# Reading a nanobody interface on 2-oxoglutarate dehydrogenase E1

The target is bacterial 2-oxoglutarate dehydrogenase E1, possibly just one domain of it: MKAITLWQPWAQAIALGLKRIETRSWATHYRGPVAIHAAKRPLPDMTPFAGIFPDGTAFPPGAVIAITSIEDCLPMTEAFISGLSGTERLLGVYAPGRFAWILGPIRPLQPVIPISGHQGLWNWKQM

The starting binder is a 112-residue nanobody (VHH): EVQLVESGGGLVQAGGSLRLSCVASGIDLSLILTAWYRQPPGNERDWVATIKDDYIRYADSVKGRFTVSRDNAKNTLYLQMNSLEPEDTATYYCWDWYNGIWGQGTLVTVSS

Folding the sequences together gives this model.
Amino acid sequence: MKAITLWQPWAQAIALGLKRIETRSWATHYRGPVAIHAAKRPLPDMTPFAGIFPDGTAFPPGAVIAITSIEDCLPMTEAFISGLSGTERLLGVYAPGRFAWILGPIRPLQPVIPISGHQGLWNWKQM
Amino acid sequence: EVQLVESGGGLVQAGGSLRLSCVASGIDLSLILTAWYRQPPGNERDWVATIKDDYIRYADSVKGRFTVSRDNAKNTLYLQMNSLEPEDTATYYCWDWYNGIWGQGTLVTVSS
Repeated sequence: MKAITLWQPWAQAIALGLKRIETRSWATHYRGPVAIHAAKRPLPDMTPFAGIFPDGTAFPPGAVIAITSIEDCLPMTEAFISGLSGTERLLGVYAPGRFAWILGPIRPLQPVIPISGHQGLWNWKQM
Repeated sequence: EVQLVESGGGLVQAGGSLRLSCVASGIDLSLILTAWYRQPPGNERDWVATIKDDYIRYADSVKGRFTVSRDNAKNTLYLQMNSLEPEDTATYYCWDWYNGIWGQGTLVTVSS
């Protein structure tokens, strides 16, 4: 399965369905299943996000935490950005010249699967 | 290299006002969440305010007195502080939490 690595809290935002668009500086032609991998990077101070995540939300590092799909990849335009919800804009980096990866239905994993991440769209062998 | 440089601190009487600035280089502030923190003498850094686009939040202790804003053309973050109180005395920092970068801070002293 393909996987993509994000820092927390954005990885958990996808797992909770709060973030439906992954934002990247590069485009992909891949469509299909993708694992959401949370990087090992320590969680920063979450005070700036007060009230965005449910109380008691866990932010697992260094693990595959959800399964979804890449359904589309769109270049960001001013019109695209202006049409986003406030929550979506908060949970991504939106600028012209970047790319929006449109995600499908989210399947959170419990338990999460500890593994080291890789750059880009990498191959995860689950057995 | 990302750098954040705060300025505008100083000595002010209680009830007075100051405007702090944070100039960024090496990053576009319009793309990231930024925050103001403050560190009172002998205490830990406390969150003051957050801004990303139209998402703006304040600590309860500063609501109605402080206003955070951004000038994207100047790549500068502002903190307007009104009705200052002695407990607002602190070193004020701007923070880029996406990159984990702090400014060097600017001292605000509020005398009674």

The site is mostly loops, with helices contributing target W10, R89 and L90. The nanobody's CDR1 rests on target F49 and A95, its CDR2 spans P48, I52 and the R89 to G92 stretch, and its CDR3 lies against P9, W10, P44 and F49. Framework residues Y37 and W47 meet target D45 and T47.

Residues are numbered sequentially along each chain, not by an antibody scheme. All structures and binding effects here are computed, not measured, and may be mistaken. Each step tests a mutation on the current lead, the best design up to that point.

## CDR2 and CDR1 at the target loops

Step 1 is D53W in CDR2, which comes out far behind the starting design in the prediction. The aspartate forms a salt bridge with target R89, whereas the tryptophan variant has no reliable pose. Lost charge pairing and the bulk of the indole ring are both plausible causes, and this mutation cannot separate them.

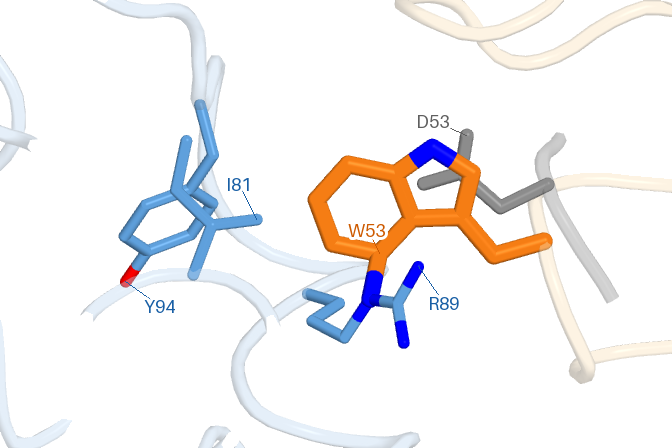
D53W is shown near target I81, R89 and Y94, with the old side chain in gray, the new one in orange and target residues in blue. In every panel, a dashed line is a polar contact in that particular model; the text goes by what most predictions agree on, which may be fewer bonds.

In step 2, Y55R in CDR2 also lands far behind in the prediction. The tyrosine hydrogen-bonds to the backbone of target P48 and packs against I52 and L90. With arginine, the binder cannot be placed with confidence. A flexible, charged chain is probably a poor substitute for a ring against these nonpolar residues.

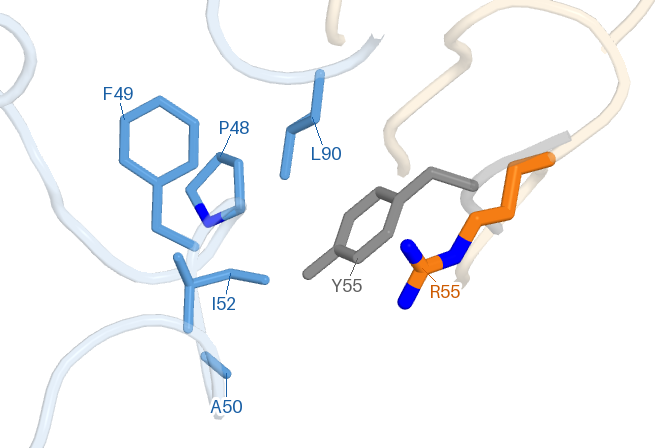
Y55R is shown with target P48, F49, A50, I52 and L90.

Step 3, L31G in CDR1, is predicted to come out behind. The leucine lies against target A95, and without it the pose becomes uncertain. Glycine removes the side chain and loosens the backbone, either of which could unsettle the loop.

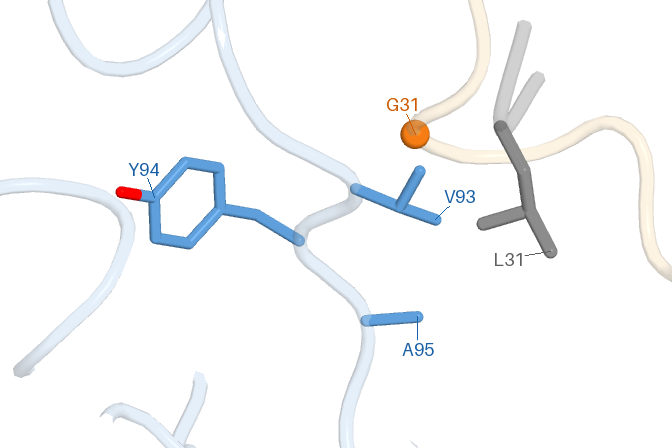
L31G appears beside target V93, Y94 and A95.

With R57S in CDR2, step 4 falls behind in the prediction. The arginine has no consistent contact with the target, yet the serine variant lacks a dependable pose. The contacts do not explain this result, and the starting design remains the current lead.

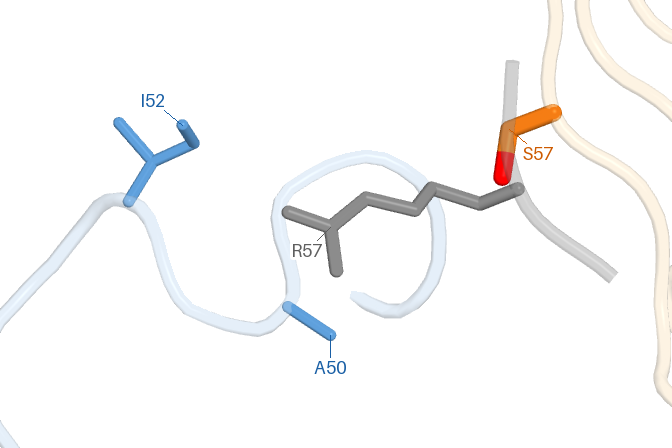
R57S is drawn with target A50 and I52.

## CDR3 and the R89 to G92 stretch

Step 5 makes Y98N in CDR3 and comes out far ahead in the prediction. Both side chains pack against target W10, so the gains appear elsewhere. Binder L31 now reaches target V93, binder K52 adds a hydrogen bond to the L90 backbone, and the backbone of binder N99 bonds to target R41. The smaller residue may let the whole nanobody settle more closely. Y98N is carried forward.

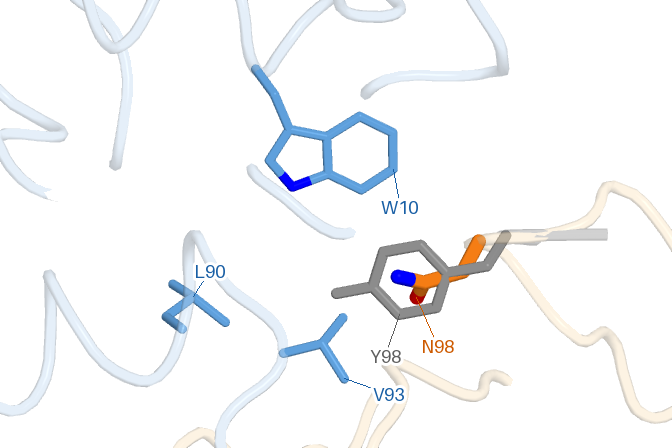
Y98N is shown with target W10, L90 and V93.

K52I in CDR2, step 6, drops far behind the new lead in the prediction. The lysine hydrogen-bonds to the backbone of target R89, L90 and G92 while packing on L90. The isoleucine variant has no trustworthy pose. Lysine's amino group suits a cluster of backbone carbonyls, and a hydrocarbon side chain has nothing to donate to them.

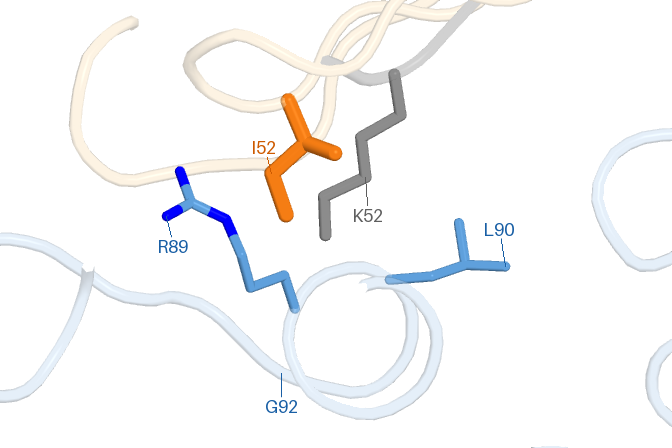
K52I sits beside target R89, L90 and G92.

In step 7, W97Y in CDR3 comes out ahead in the prediction. The tryptophan covers target P9, W10, P44, P48 and F49 and hydrogen-bonds to the D45 backbone. Tyrosine keeps the packing except at P9, and the hydrogen bond is not seen at this step. Binder W95 also loses target P44 and D45, and binder N98 eases away from W10. A smaller ring may fit this nonpolar patch more comfortably, though the thinner contacts do not themselves explain the gain. W97Y joins the lead.

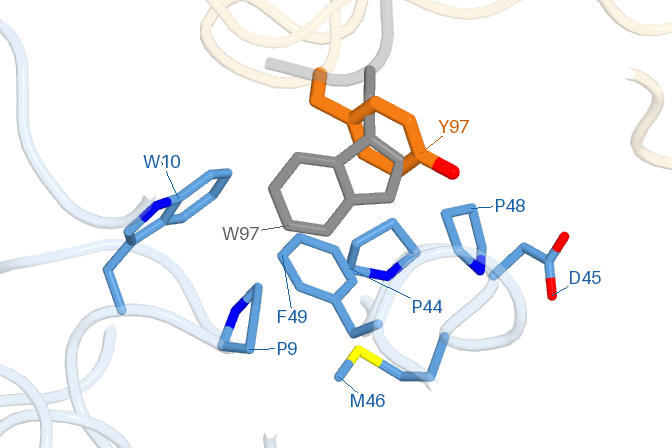
W97Y is shown among target P9, W10, P44, D45, M46, P48 and F49.

Step 8, W95Q in CDR3, moves ahead again in the prediction. Neither residue holds a steady contact with the target, so any benefit is probably indirect. Glutamine may relieve crowding or replace an unused hydrophobic surface with a polar one. The current lead now carries W95Q/W97Y/Y98N.

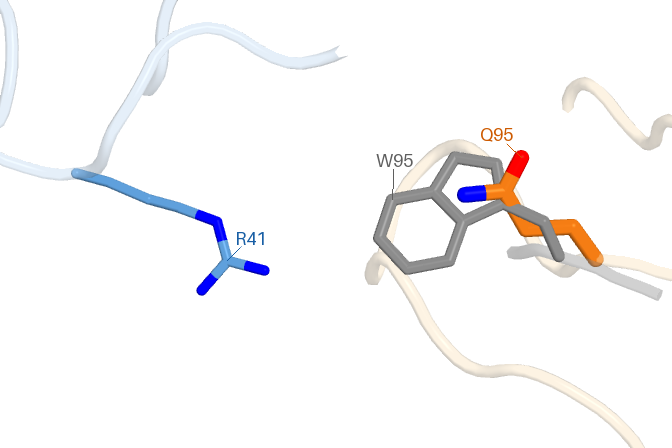
W95Q is drawn with target R41.

## Around target P48, F49 and A95

Y55L puts step 9 behind in the prediction. Leucine cannot make the tyrosine's hydrogen bond to the target P48 backbone, loses I52 and only grazes L90. Binder R57 picks up bonds to the backbone of target P48 and A50, but binder K52 loses its bond to L90. Hydrophobicity alone seems insufficient at position 55.

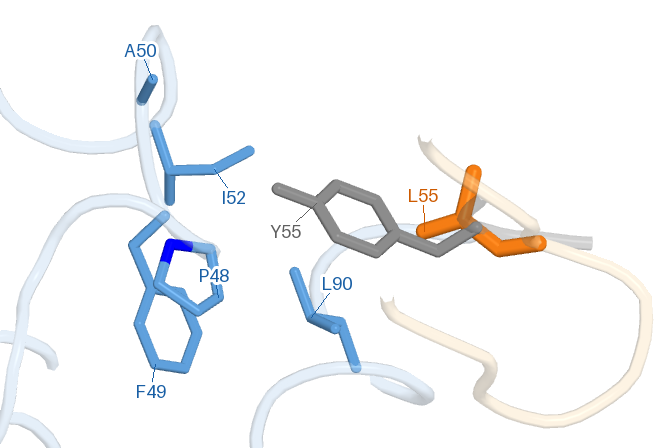
Y55L appears with target P48, F49, A50, I52 and L90.

Step 10, L31Y, comes out about level in the prediction, so the lead keeps its leucine. Packing shifts from target V93 and A95 to A95 and P96. Taken with the glycine result, this suggests that position 31 benefits from a sizeable side chain but is flexible about its shape.

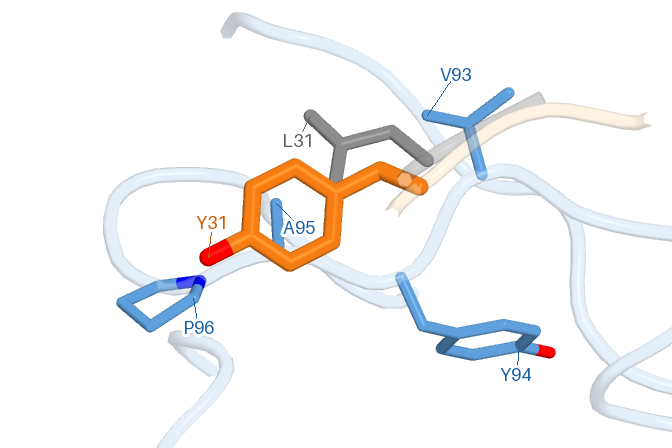
L31Y is shown against target V93, Y94, A95 and P96.

In step 11, L33S in CDR1 ends up far behind in the prediction. The leucine packs against target F49, and the serine variant cannot be positioned reliably. A short polar side chain presumably leaves a gap beside the phenyl ring. Even a residue with one visible partner can matter greatly.

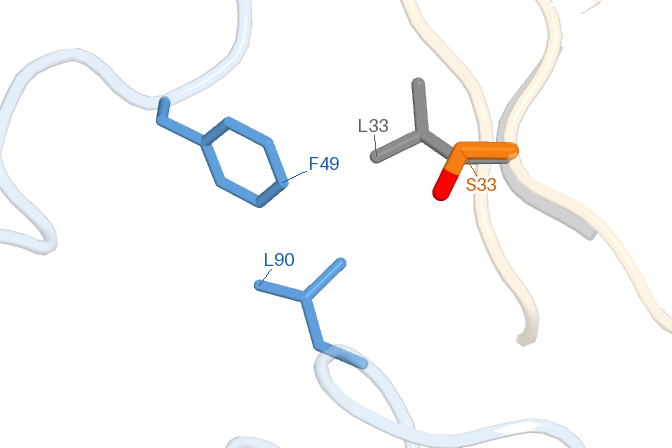
L33S, laid onto the earlier design's pose, is shown with target F49 and L90.

## CDR3 along target W10 and R41

Step 12 tries Y97N, and the prediction puts it far behind. In the current lead, the tyrosine packs on target W10, P44, P48 and F49 and now also hydrogen-bonds to the D45 backbone. Asparagine merely brushes W10, D45, P48 and F49. It is probably too small and polar to fill this patch, although the same residue serves well at position 98.

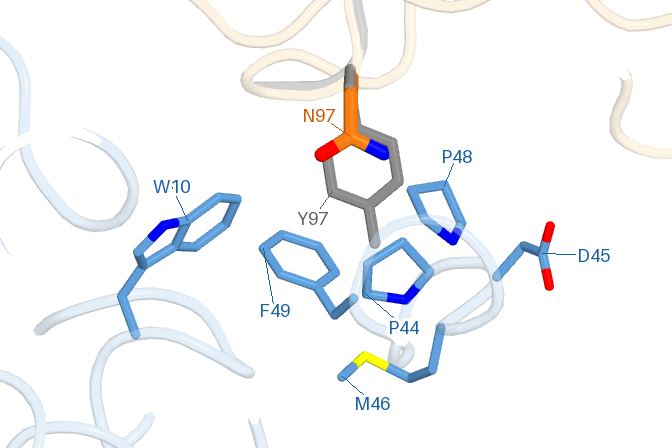
Y97N is drawn among target W10, P44, D45, M46, P48 and F49.

N98R, step 13, comes out behind in the prediction. The asparagine makes only glancing contact with target W7, W10 and V93, while arginine packs against both tryptophans. More contact is therefore no guarantee of progress. Since tyrosine also trails asparagine here, a large side chain may keep the rest of the binder from seating well.

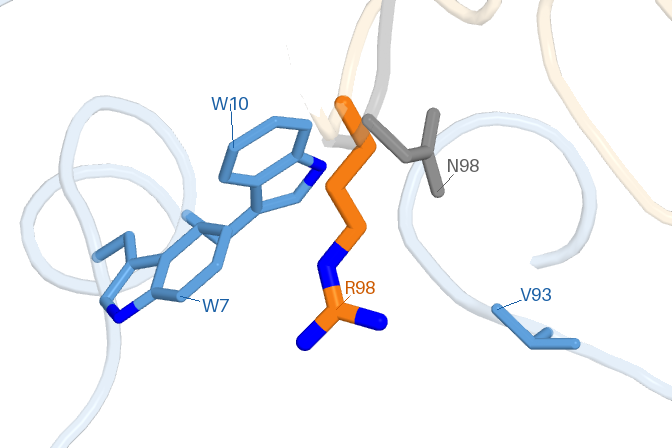
N98R is shown with target W7, W10 and V93.

For G100E in CDR3, step 14, the predicted result is roughly a tie, and the glycine stays. Glutamate turns a faint contact with target R41 into a salt bridge. The pairing may only just repay the cost of shedding water and fixing two flexible side chains.

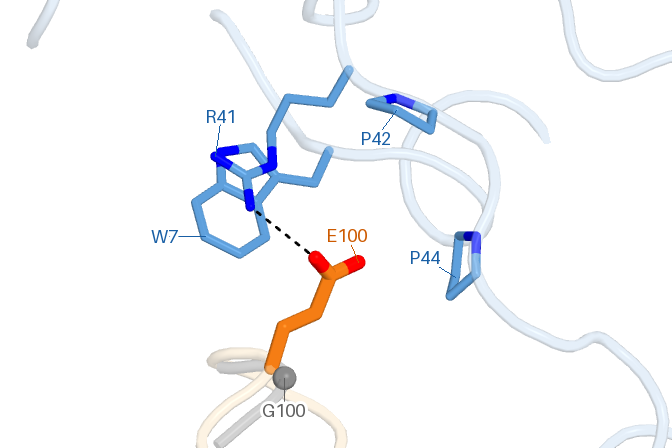
G100E appears near target W7, R41, P42 and P44.

## CDR2 and the patch around target F49

Step 15, K52L, falls far behind in the prediction. The lysine's bonds to the backbone of target R89, L90 and G92 are impossible for leucine, and no convincing pose emerges. Two differently branched hydrocarbons now give the same result, which points to the charged amino group as the missing feature.

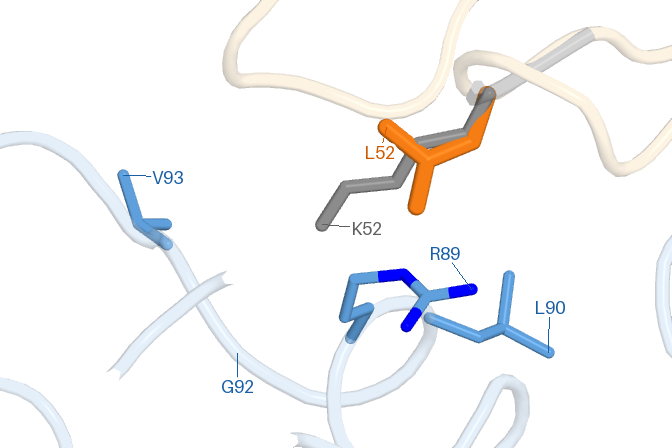
K52L, laid onto the earlier design's pose, is shown with target R89, L90, G92 and V93.

D54N in CDR2 leaves step 16 about even in the prediction and is not kept. In the current lead it is binder D54 that forms the salt bridge with target R89, and asparagine has no lasting contact there. This bridge seems dispensable, perhaps because the neighboring D53 still supplies negative charge.

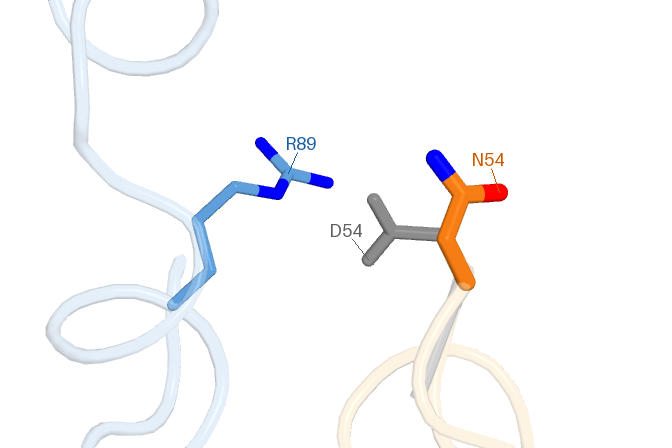
D54N is drawn beside target R89.

In step 17, Y97M is predicted to be on a par with the lead, which keeps its tyrosine. Methionine packs on target P48 and F49 but gives up W10, P44 and the bond to the D45 backbone. Meanwhile, binder L33 gains target L90. Nonpolar filling near P48 and F49 thus appears more important than an aromatic ring or that hydrogen bond.

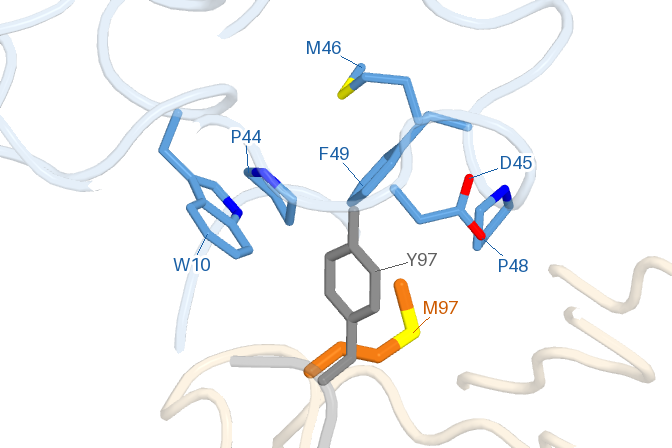
Y97M is shown among target W10, P44, D45, M46, P48 and F49.

Step 18 repeats Y55R, this time on the current lead, and comes out behind in the prediction. Arginine keeps the hydrogen bond to the target P48 backbone and the packing on L90, but loses I52. Binder K52 also loses its bond to the L90 backbone, as it does with Y55L. The tyrosine may both cover I52 and help position the lysine. The setback is milder than in step 2, perhaps because the altered CDR3 steadies the complex.

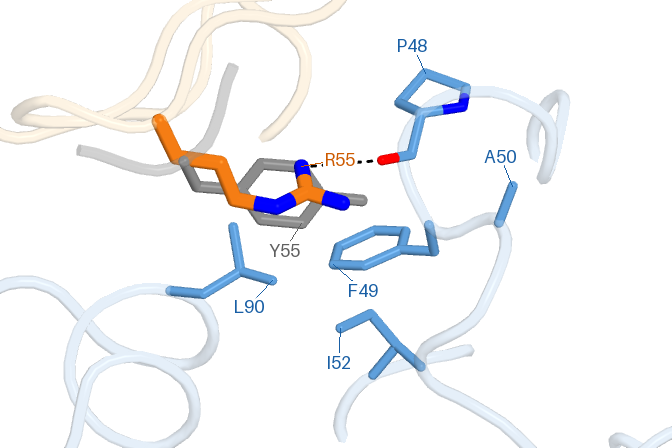
Y55R in the current lead is shown with target P48, F49, A50, I52 and L90.

## The whole interface

The best design is W95Q/W97Y/Y98N, which comes out far ahead of the start in the prediction and has a confidently modelled interface.

Its sequence is: EVQLVESGGGLVQAGGSLRLSCVASGIDLSLILTAWYRQPPGNERDWVATIKDDYIRYADSVKGRFTVSRDNAKNTLYLQMNSLEPEDTATYYCQDYNNGIWGQGTLVTVSS

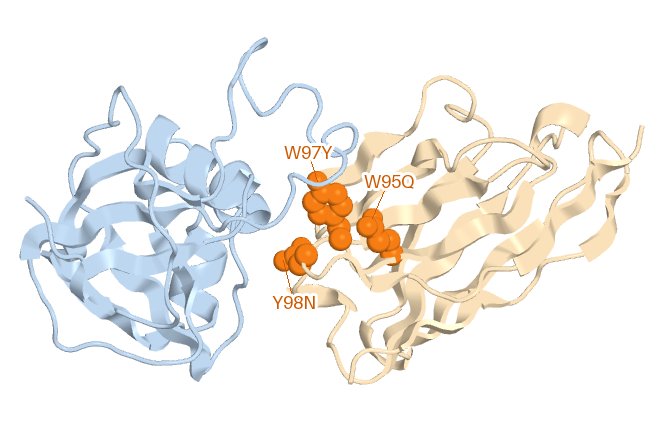
The final complex is shown with the target in pale blue, the binder in pale orange and the side chains that differ from the start as orange spheres.

The predictions favor a binder that covers the nonpolar surface around target P48 and F49 while hydrogen-bonding to nearby backbone. Binder positions 33, 52, 55 and 97 carry the interface. Position 33 prefers leucine to serine against F49, and 97 suits a fairly large hydrophobic residue, with tyrosine or methionine preferred to tryptophan. Position 52 calls for lysine at the backbone of target R89, L90 and G92. Position 55 favors tyrosine, which combines a bond to P48 with packing on I52 and L90.

Around this core, the predictions prefer a compact asparagine at 98, glutamine over tryptophan at 95, and leucine or tyrosine at 31. Binder D53 and R57 are worth retaining, although each is tested only on the starting design. Framework Y37 and W47 remain in contact but are untested, and salt bridges from 54 or 100 make little predicted difference. The changes to avoid are small polar residues at 33 or 97, hydrocarbon side chains at 52, leucine or arginine at 55, glycine at 31, and bulk at 53 or 98.